User: A tryptophan sits in a loop just ahead of the cysteine pair in the target, a TlpA family protein disulfide reductase from Saccharicrinis aurantiacus. A 71-residue minibinder is designed against this site.

Target: MKHLILIIFLSLFLVNSYSQQTNVKSVNINQLKARFENSNDTIFFVNFWATWCKPCVEEMPLIENIQSSFKGIPVKVLLVSLDFKSQLESRLIPFIKENYVQSEVLILDEGNPNEWIPKVDKSWSGAIPACWIYHNKQEVFHEGQVNPKIIDDLLSKSISKQ

Starting binder: MKKYKVNFKKIQEAIEELKKKNIHHLSEDELIQEIVEILIEHLSSEYIEDPEEVAEMFYEEIKKYLKEEKQ

Co-folded model of the target and the binder:
Amino acid sequence: MKHLILIIFLSLFLVNSYSQQTNVKSVNINQLKARFENSNDTIFFVNFWATWCKPCVEEMPLIENIQSSFKGIPVKVLLVSLDFKSQLESRLIPFIKENYVQSEVLILDEGNPNEWIPKVDKSWSGAIPACWIYHNKQEVFHEGQVNPKIIDDLLSKSISKQ
Amino acid sequence: MKKYKVNFKKIQEAIEELKKKNIHHLSEDELIQEIVEILIEHLSSEYIEDPEEVAEMFYEEIKKYLKEEKQ
Repeated sequence: MKHLILIIFLSLFLVNSYSQQTNVKSVNINQLKARFENSNDTIFFVNFWATWCKPCVEEMPLIENIQSSFKGIPVKVLLVSLDFKSQLESRLIPFIKENYVQSEVLILDEGNPNEWIPKVDKSWSGAIPACWIYHNKQEVFHEGQVNPKIIDDLLSKSISKQ
Repeated sequence: MKKYKVNFKKIQEAIEELKKKNIHHLSEDELIQEIVEILIEHLSSEYIEDPEEVAEMFYEEIKKYLKEEKQ
């Protein structure tokens, strides 16, 4: 009985670890927004990036080191890749594994940038990196690289009307 | 203070314009070179670590489009 329980426990652990490392879901902007727009108690830090974007990759350690809470409020990081969906298996997934990317990665499935970019923020030029912070119906948008000061300011703005 | 960023929208627009040209007569190397020139035109050389490697990624996408036209 003890050995059977141990085997089942080990099997569940291995399955969970594998699924977390290789699961990259495809989303359009409406599906992405649906992921967080009904949340009242979590700050969503949404980062737009690509594997071929040097400044995106350079800042990724700072994005991944964002703590799981800010002033007592949970923080969820979403890494939204603009890599080609057709290259998910040949480029994005290998990049995630080789660079030990731990945050949740989504791949964007959209067509014309002129149509979807304004759905995120009308001031967005379409340049990456960029981040979209959501908390309790408040949105903050930032185009360009971040540093610790900028991250703190963005998180602070997302909750400041409380 | 210099902000590092890559204009994804402008690159995609330039690639779509390239696809509208008659590119069937170009060799693989010629098409990769055209993509390198688009990347350099829309970015400072310091924004992309290896422009030729990135151009090959875009070429792979365009190549799939060219295969569909052979039917």

What do the answers about its substitutions rest on?

Advisor: Every structure and binding verdict is computed, with nothing measured. Each step is compared with the best design so far.

User: Would Met57Glu + Phe58Ile make the binder worse or better at binding?

Advisor: Worse, by prediction, so the starting design stays. Binder Met57 lies against target Trp52 and Arg91, and binder Phe58 against Trp52 and Phe84. The variant has no reliable pose. Adding a charge and removing a ring may spoil this hydrophobic patch, but neither substitution can be blamed individually.

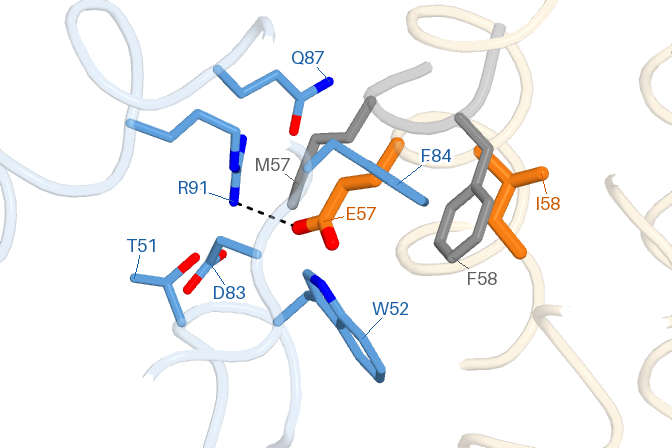
Met57Glu + Phe58Ile near target Trp52, Phe84 and Arg91, with old side chains gray, new ones orange and target residues blue. In every panel, a dashed line is a polar contact in that particular model; the description keeps to bonds found in a majority of the models.

User: Should I worry that Phe8Tyr might harm binding?

Advisor: No, it is predicted to enhance it, and it carries forward. The binder's ring keeps its place among target Trp52, Leu82, Trp116 and Ile128, and its backbone hydrogen bond to Gly126. It also reaches target Pro113, which binder Lys9 releases. The hydroxyl forms no evident bond, so the longer side chain may simply fit better.

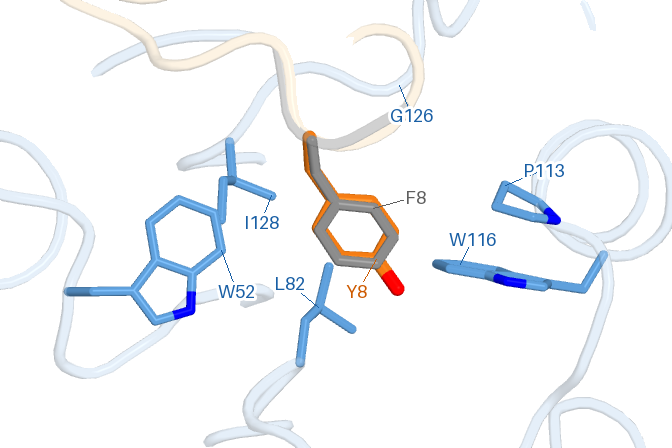
Phe8Tyr among target Trp52, Leu82, Pro113, Trp116 and Ile128.

User: After Met57Ile, does the binder attach better than before?

Advisor: Yes, it is modelled to attach better, and Ile57 is kept. Like methionine, it touches target Trp52 and Arg91 and makes a backbone hydrogen bond to Gln87. It adds target Phe84, while binder Val54 eases away from Trp52. A branched hydrophobic side chain seems to suit this aromatic surface.

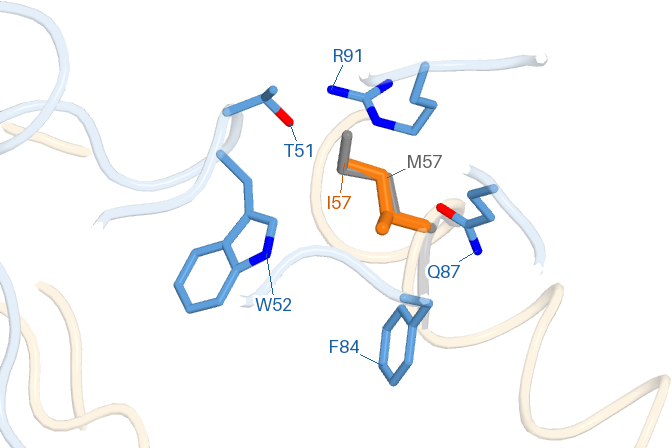
Met57Ile beside target Trp52, Phe84, Gln87 and Arg91.

User: Is Glu13Asp likely to strengthen binding?

Advisor: No, the prediction is neutral, so Glu13 stays. The binder's glutamate only grazes target Asn114, whereas aspartate hydrogen-bonds to it. A bond at the interface's edge may gain little over bonding to water.

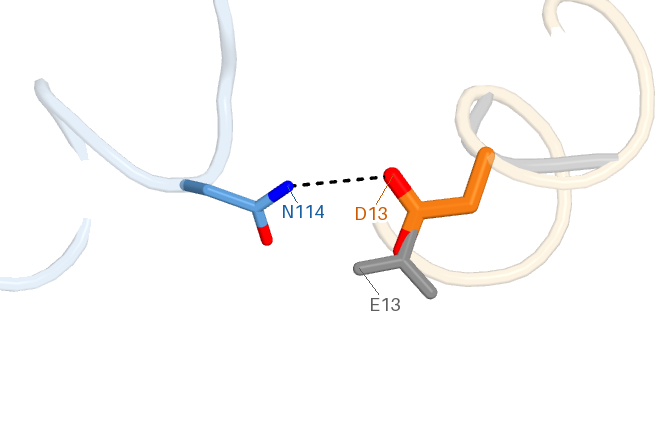
Glu13Asp next to target Asn114.

User: Is Tyr4Leu a good or bad idea for binding?

Advisor: Neither: predicted binding holds steady, and Tyr4 remains. Both binder residues rest against target Gln145 and bond to it backbone to backbone, which suggests the ring is dispensable.

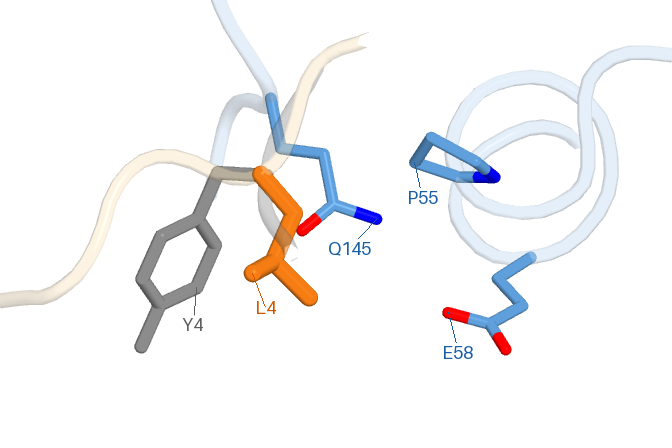
Tyr4Leu near target Pro55, Glu58 and Gln145.

User: Does Glu13Asp + Val54Ile give better affinity than the best design so far?

Advisor: No, computed affinity is about equal, and neither is adopted. Binder Asp13 again bonds to target Asn114, and binder Ile54 settles against target Trp52, which valine only brushes. These added contacts bring no clear benefit.

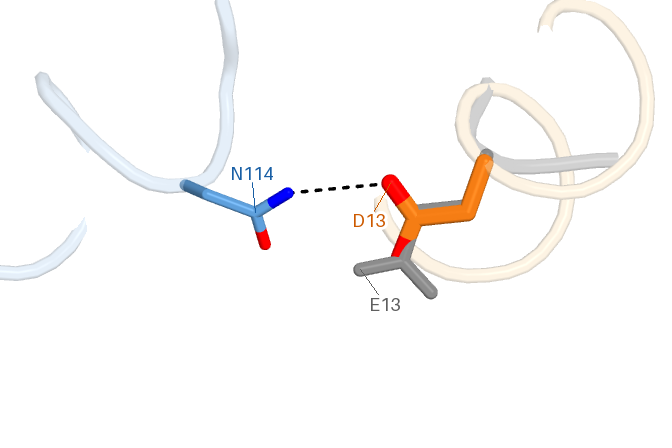
Glu13Asp, from this pair, beside target Asn114.

User: Would Glu61Val make binding worse or better?

Advisor: Far worse in the prediction, so it is dropped. Binder Glu61 leans on target Phe84 and hydrogen-bonds to Ser86 and Gln87. Valine keeps only Phe84. Binder Lys64 also loses target Ser86, and binder Ile11 loses Trp52. This polar rim may tolerate an uncharged, branched residue poorly.

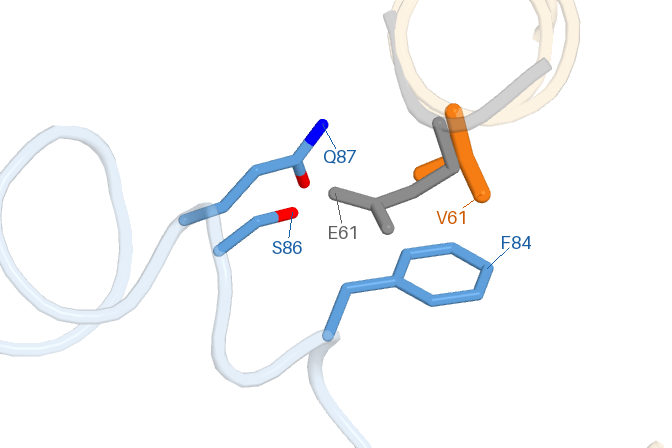
Glu61Val beside target Phe84, Ser86 and Gln87.

User: Is there reason to fear Ile57Val will hurt binding?

Advisor: No, predicted binding is about the same, and Ile57 stays. Valine preserves the contacts with target Trp52, Phe84, Arg91 and Gln87. Meanwhile binder Gln12 meets Phe84 and binder Val54 returns to Trp52, perhaps compensating for the smaller side chain.

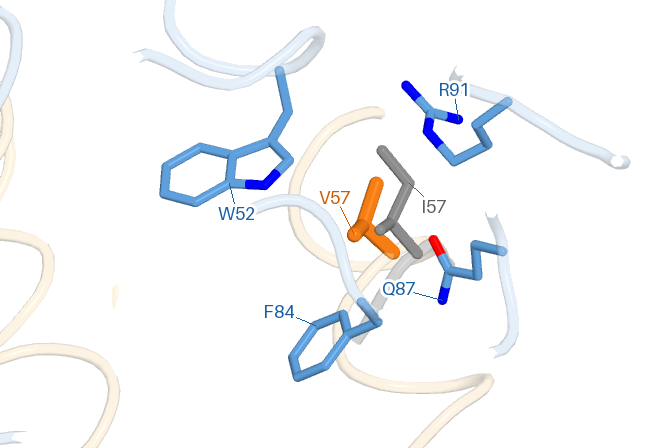
Ile57Val against target Trp52, Phe84, Gln87 and Arg91.

User: With Lys5Ala + Tyr8Asp, does the binder attach better?

Advisor: No, it is predicted to attach far less well, and both are discarded. Binder Lys5 normally touches target Ala127 and forms a salt bridge with Glu143, while binder Tyr8 fills the hydrophobic pocket by Trp52 and Trp116. No dependable pose emerges for the variant. Burying a carboxylate there is plausibly costly, but removing the salt bridge could matter too.

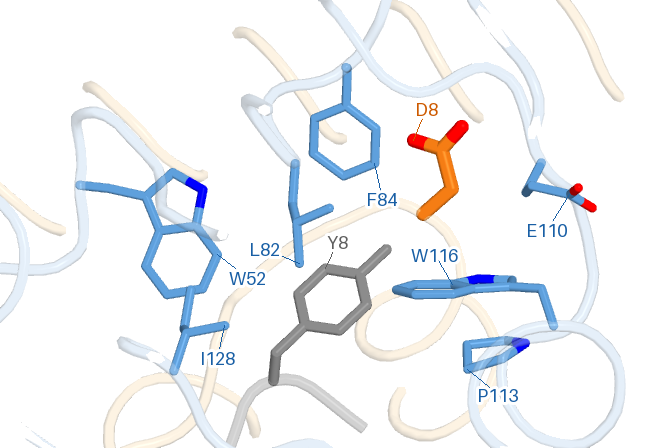
Tyr8Asp, overlaid on the earlier design's pose, among target Trp52, Leu82, Trp116 and Ile128.

User: Is Lys9Pro + Lys64Gln likely to strengthen binding?

Advisor: No, it is expected to weaken it greatly, so both lysines stay. Binder Lys9 hydrogen-bonds to target Asn114 and the Gly126 backbone; proline merely rests on Ile117 and Gly126. Binder Tyr8 loses its own Gly126 bond and its Ile128 contact, and binder Ile11 leaves Trp52. Binder Gln64 lacks lysine's bond to target Ser86. Proline has no backbone NH to donate, a plausible cause, though the two effects are not separated.

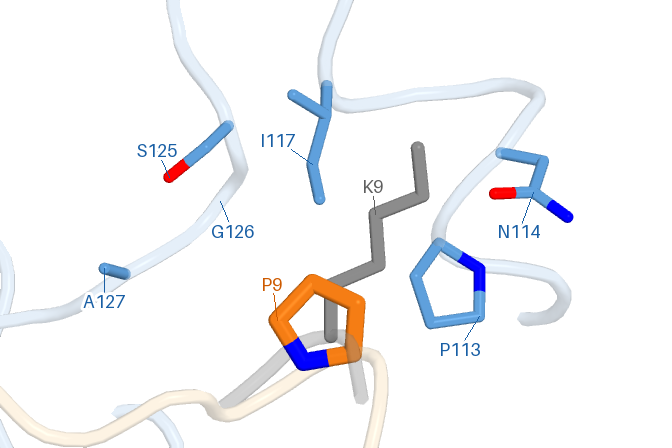
Lys9Pro near target Asn114, Ile117 and Gly126.

User: Tyr8Phe + Glu61Gln: good or bad for binding?

Advisor: Bad: predicted binding drops sharply, and the pair is rejected. Binder Phe8 retains all of tyrosine's contacts. Binder Gln61 holds target Phe84 and Ser86 but loses Gln87, while binder Lys64 loses Ser86 and binder Tyr47 leaves Pro55. Undoing the earlier tyrosine gain and removing a negative charge may both contribute.

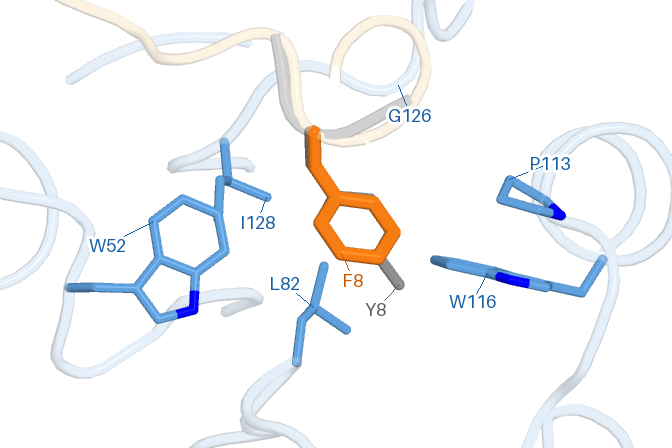
Tyr8Phe among target Trp52, Leu82, Pro113, Trp116 and Ile128.

User: Does Glu61Asp improve affinity over the best design so far?

Advisor: No, modelled affinity is about equal, and Glu61 stays. Aspartate keeps target Phe84 but gives up Ser86 and Gln87, and binder Lys64 loses Ser86. Valine loses the same hydrogen bonds and fares far worse, so those bonds cannot explain the difference. Negative charge is the likelier requirement at this binder position.

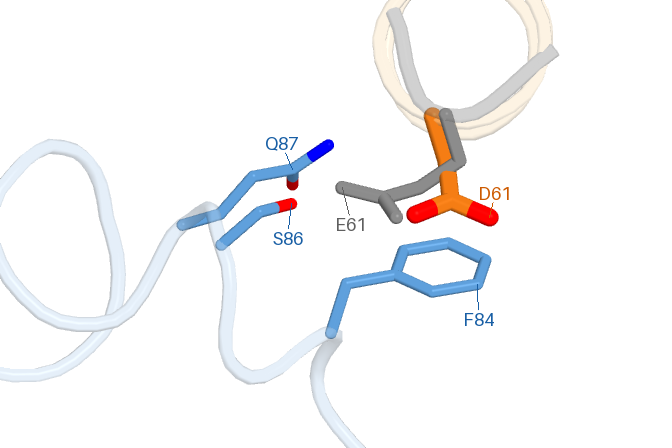
Glu61Asp beside target Phe84, Ser86 and Gln87.

User: Would Met1Gln + Phe58Tyr leave binding worse or better?

Advisor: Better, by prediction, and both carry forward. Binder Gln1 hydrogen-bonds to target Asn147, where methionine has no lasting contact. Binder Tyr58 sits on Trp52 and Phe84 just as phenylalanine does. Binder Tyr47 gains a bond to target Glu58 and binder Val54 meets Trp52, while binder Tyr8 slips off Pro113. This step alone cannot divide the credit.

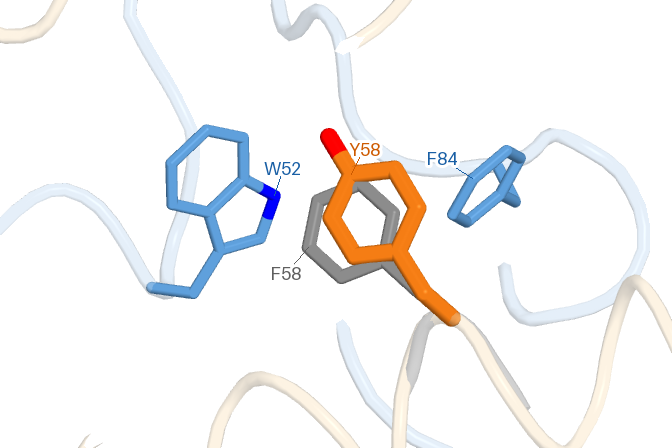
Phe58Tyr against target Trp52 and Phe84.

User: Should I worry about Val6Ile harming binding?

Advisor: Yes, predicted binding is far worse, so Val6 stays. The binder's valine nestles against target Trp52, Cys53 and Pro55, with a backbone bond to Ile128. With isoleucine the pose shifts and this position has no stable contact. Binder Lys5 stops packing against target Glu143, and binder Tyr47 loses target Lys54 and Glu58. The niche appears too tight for one more carbon.

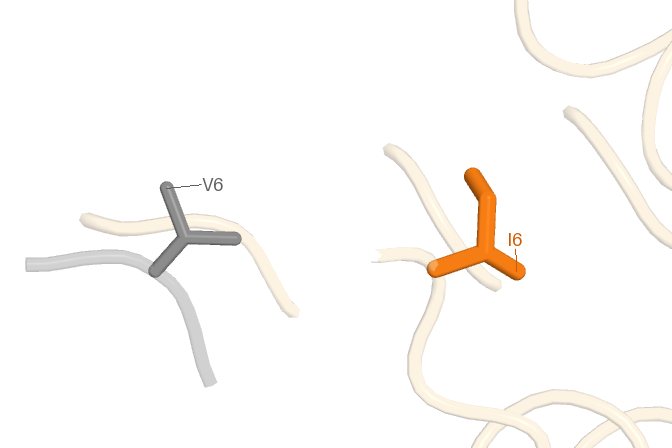
Val6Ile, with the old binder overlaid on the new pose and no target residue near enough to draw.

User: After Tyr58Phe, does the binder attach better?

Advisor: No, it is computed to attach less well, so Tyr58 remains. Reverting it alone shows that the tyrosine contributes. Either ring touches target Trp52 and Phe84, so direct contacts do not explain why. The effect may be indirect: binder Tyr47 loses target Pro55 and its Glu58 bond, although binder Asn7 gains Ala127 and binder Tyr8 regains Pro113.

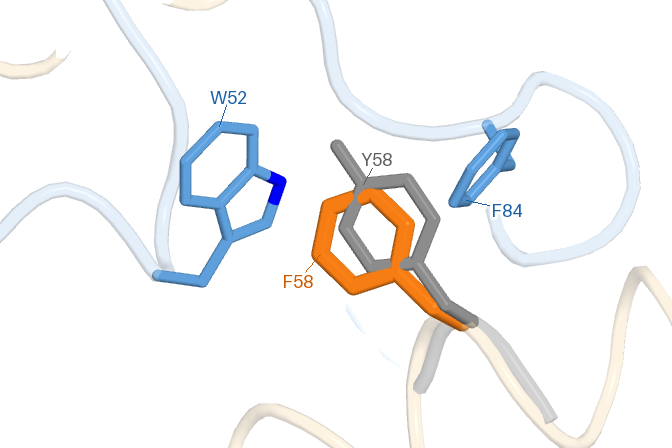
Tyr58Phe beside target Trp52 and Phe84.

User: Is Gln12Phe + Tyr47Gln likely to strengthen binding?

Advisor: No, it is predicted to be neutral, and neither is kept. Binder Phe12 adds target Asn112 to glutamine's Pro113 contact. Binder Gln47 trades tyrosine's contacts with target Lys54, Pro55 and Glu58 for a backbone bond to Lys54. Binder Tyr58 also leaves Trp52, while binder residues 7 to 9 gain packing. Gains and losses may cancel.

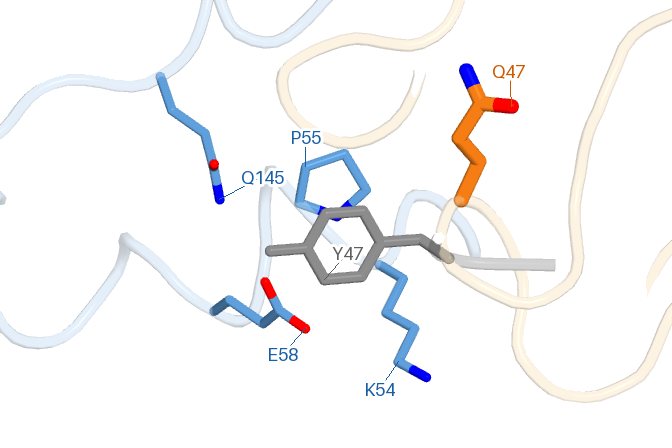
Tyr47Gln near target Lys54, Pro55 and Glu58.

User: Is Val54Ile good or bad for binding?

Advisor: Neither: expected binding holds steady, and Val54 stays. Both binder side chains touch target Trp52, so the extra carbon seems tolerated without adding anything.

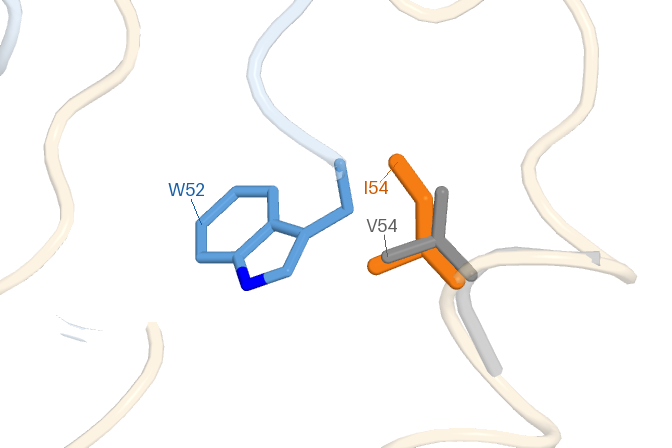
Val54Ile next to target Trp52.

User: Which design is best overall?

Advisor: The one carrying Met1Gln + Phe8Tyr + Met57Ile + Phe58Tyr. It is predicted to bind far better than the start, with a confidently modelled interface.

Final binder: QKKYKVNYKKIQEAIEELKKKNIHHLSEDELIQEIVEILIEHLSSEYIEDPEEVAEIYYEEIKKYLKEEKQ

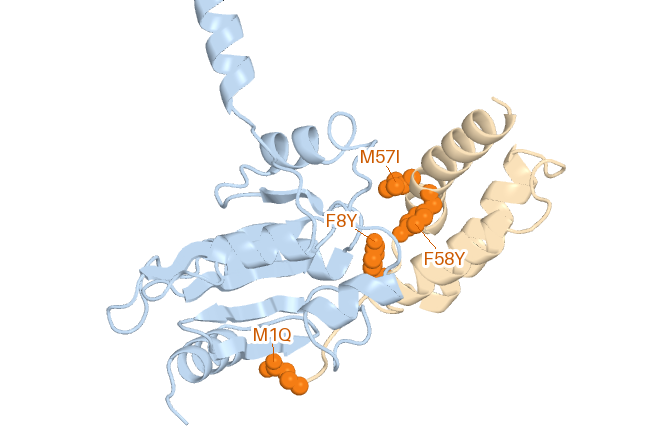
The whole final complex, with the target pale blue, the binder pale orange and side chains that differ from the start as orange spheres.

User: What does this target want from a binder?

Advisor: The predictions favor surrounding target Trp52 with closely fitted hydrophobic and aromatic side chains. On the binder, that means valine at 6, tyrosine at 8 and 58, and isoleucine or valine at 57, supported by Ile11 and Val54. Binder positions 6, 8 and 9 also make backbone bonds to target Ile128 and Gly126.

Around that core, they favor an acidic residue at binder position 61 and retaining Lys5, which pairs with target Glu143, along with Lys9 and Lys64, though these lysines are only changed in combinations. Binder positions 4, 13 and 54 accept the modest changes tried, without gain.

They argue against enlarging Val6 or putting valine at 61. With less certainty, since these come in pairs, they also argue against acids at 8 or 57, proline at 9, and losing the ring at 58.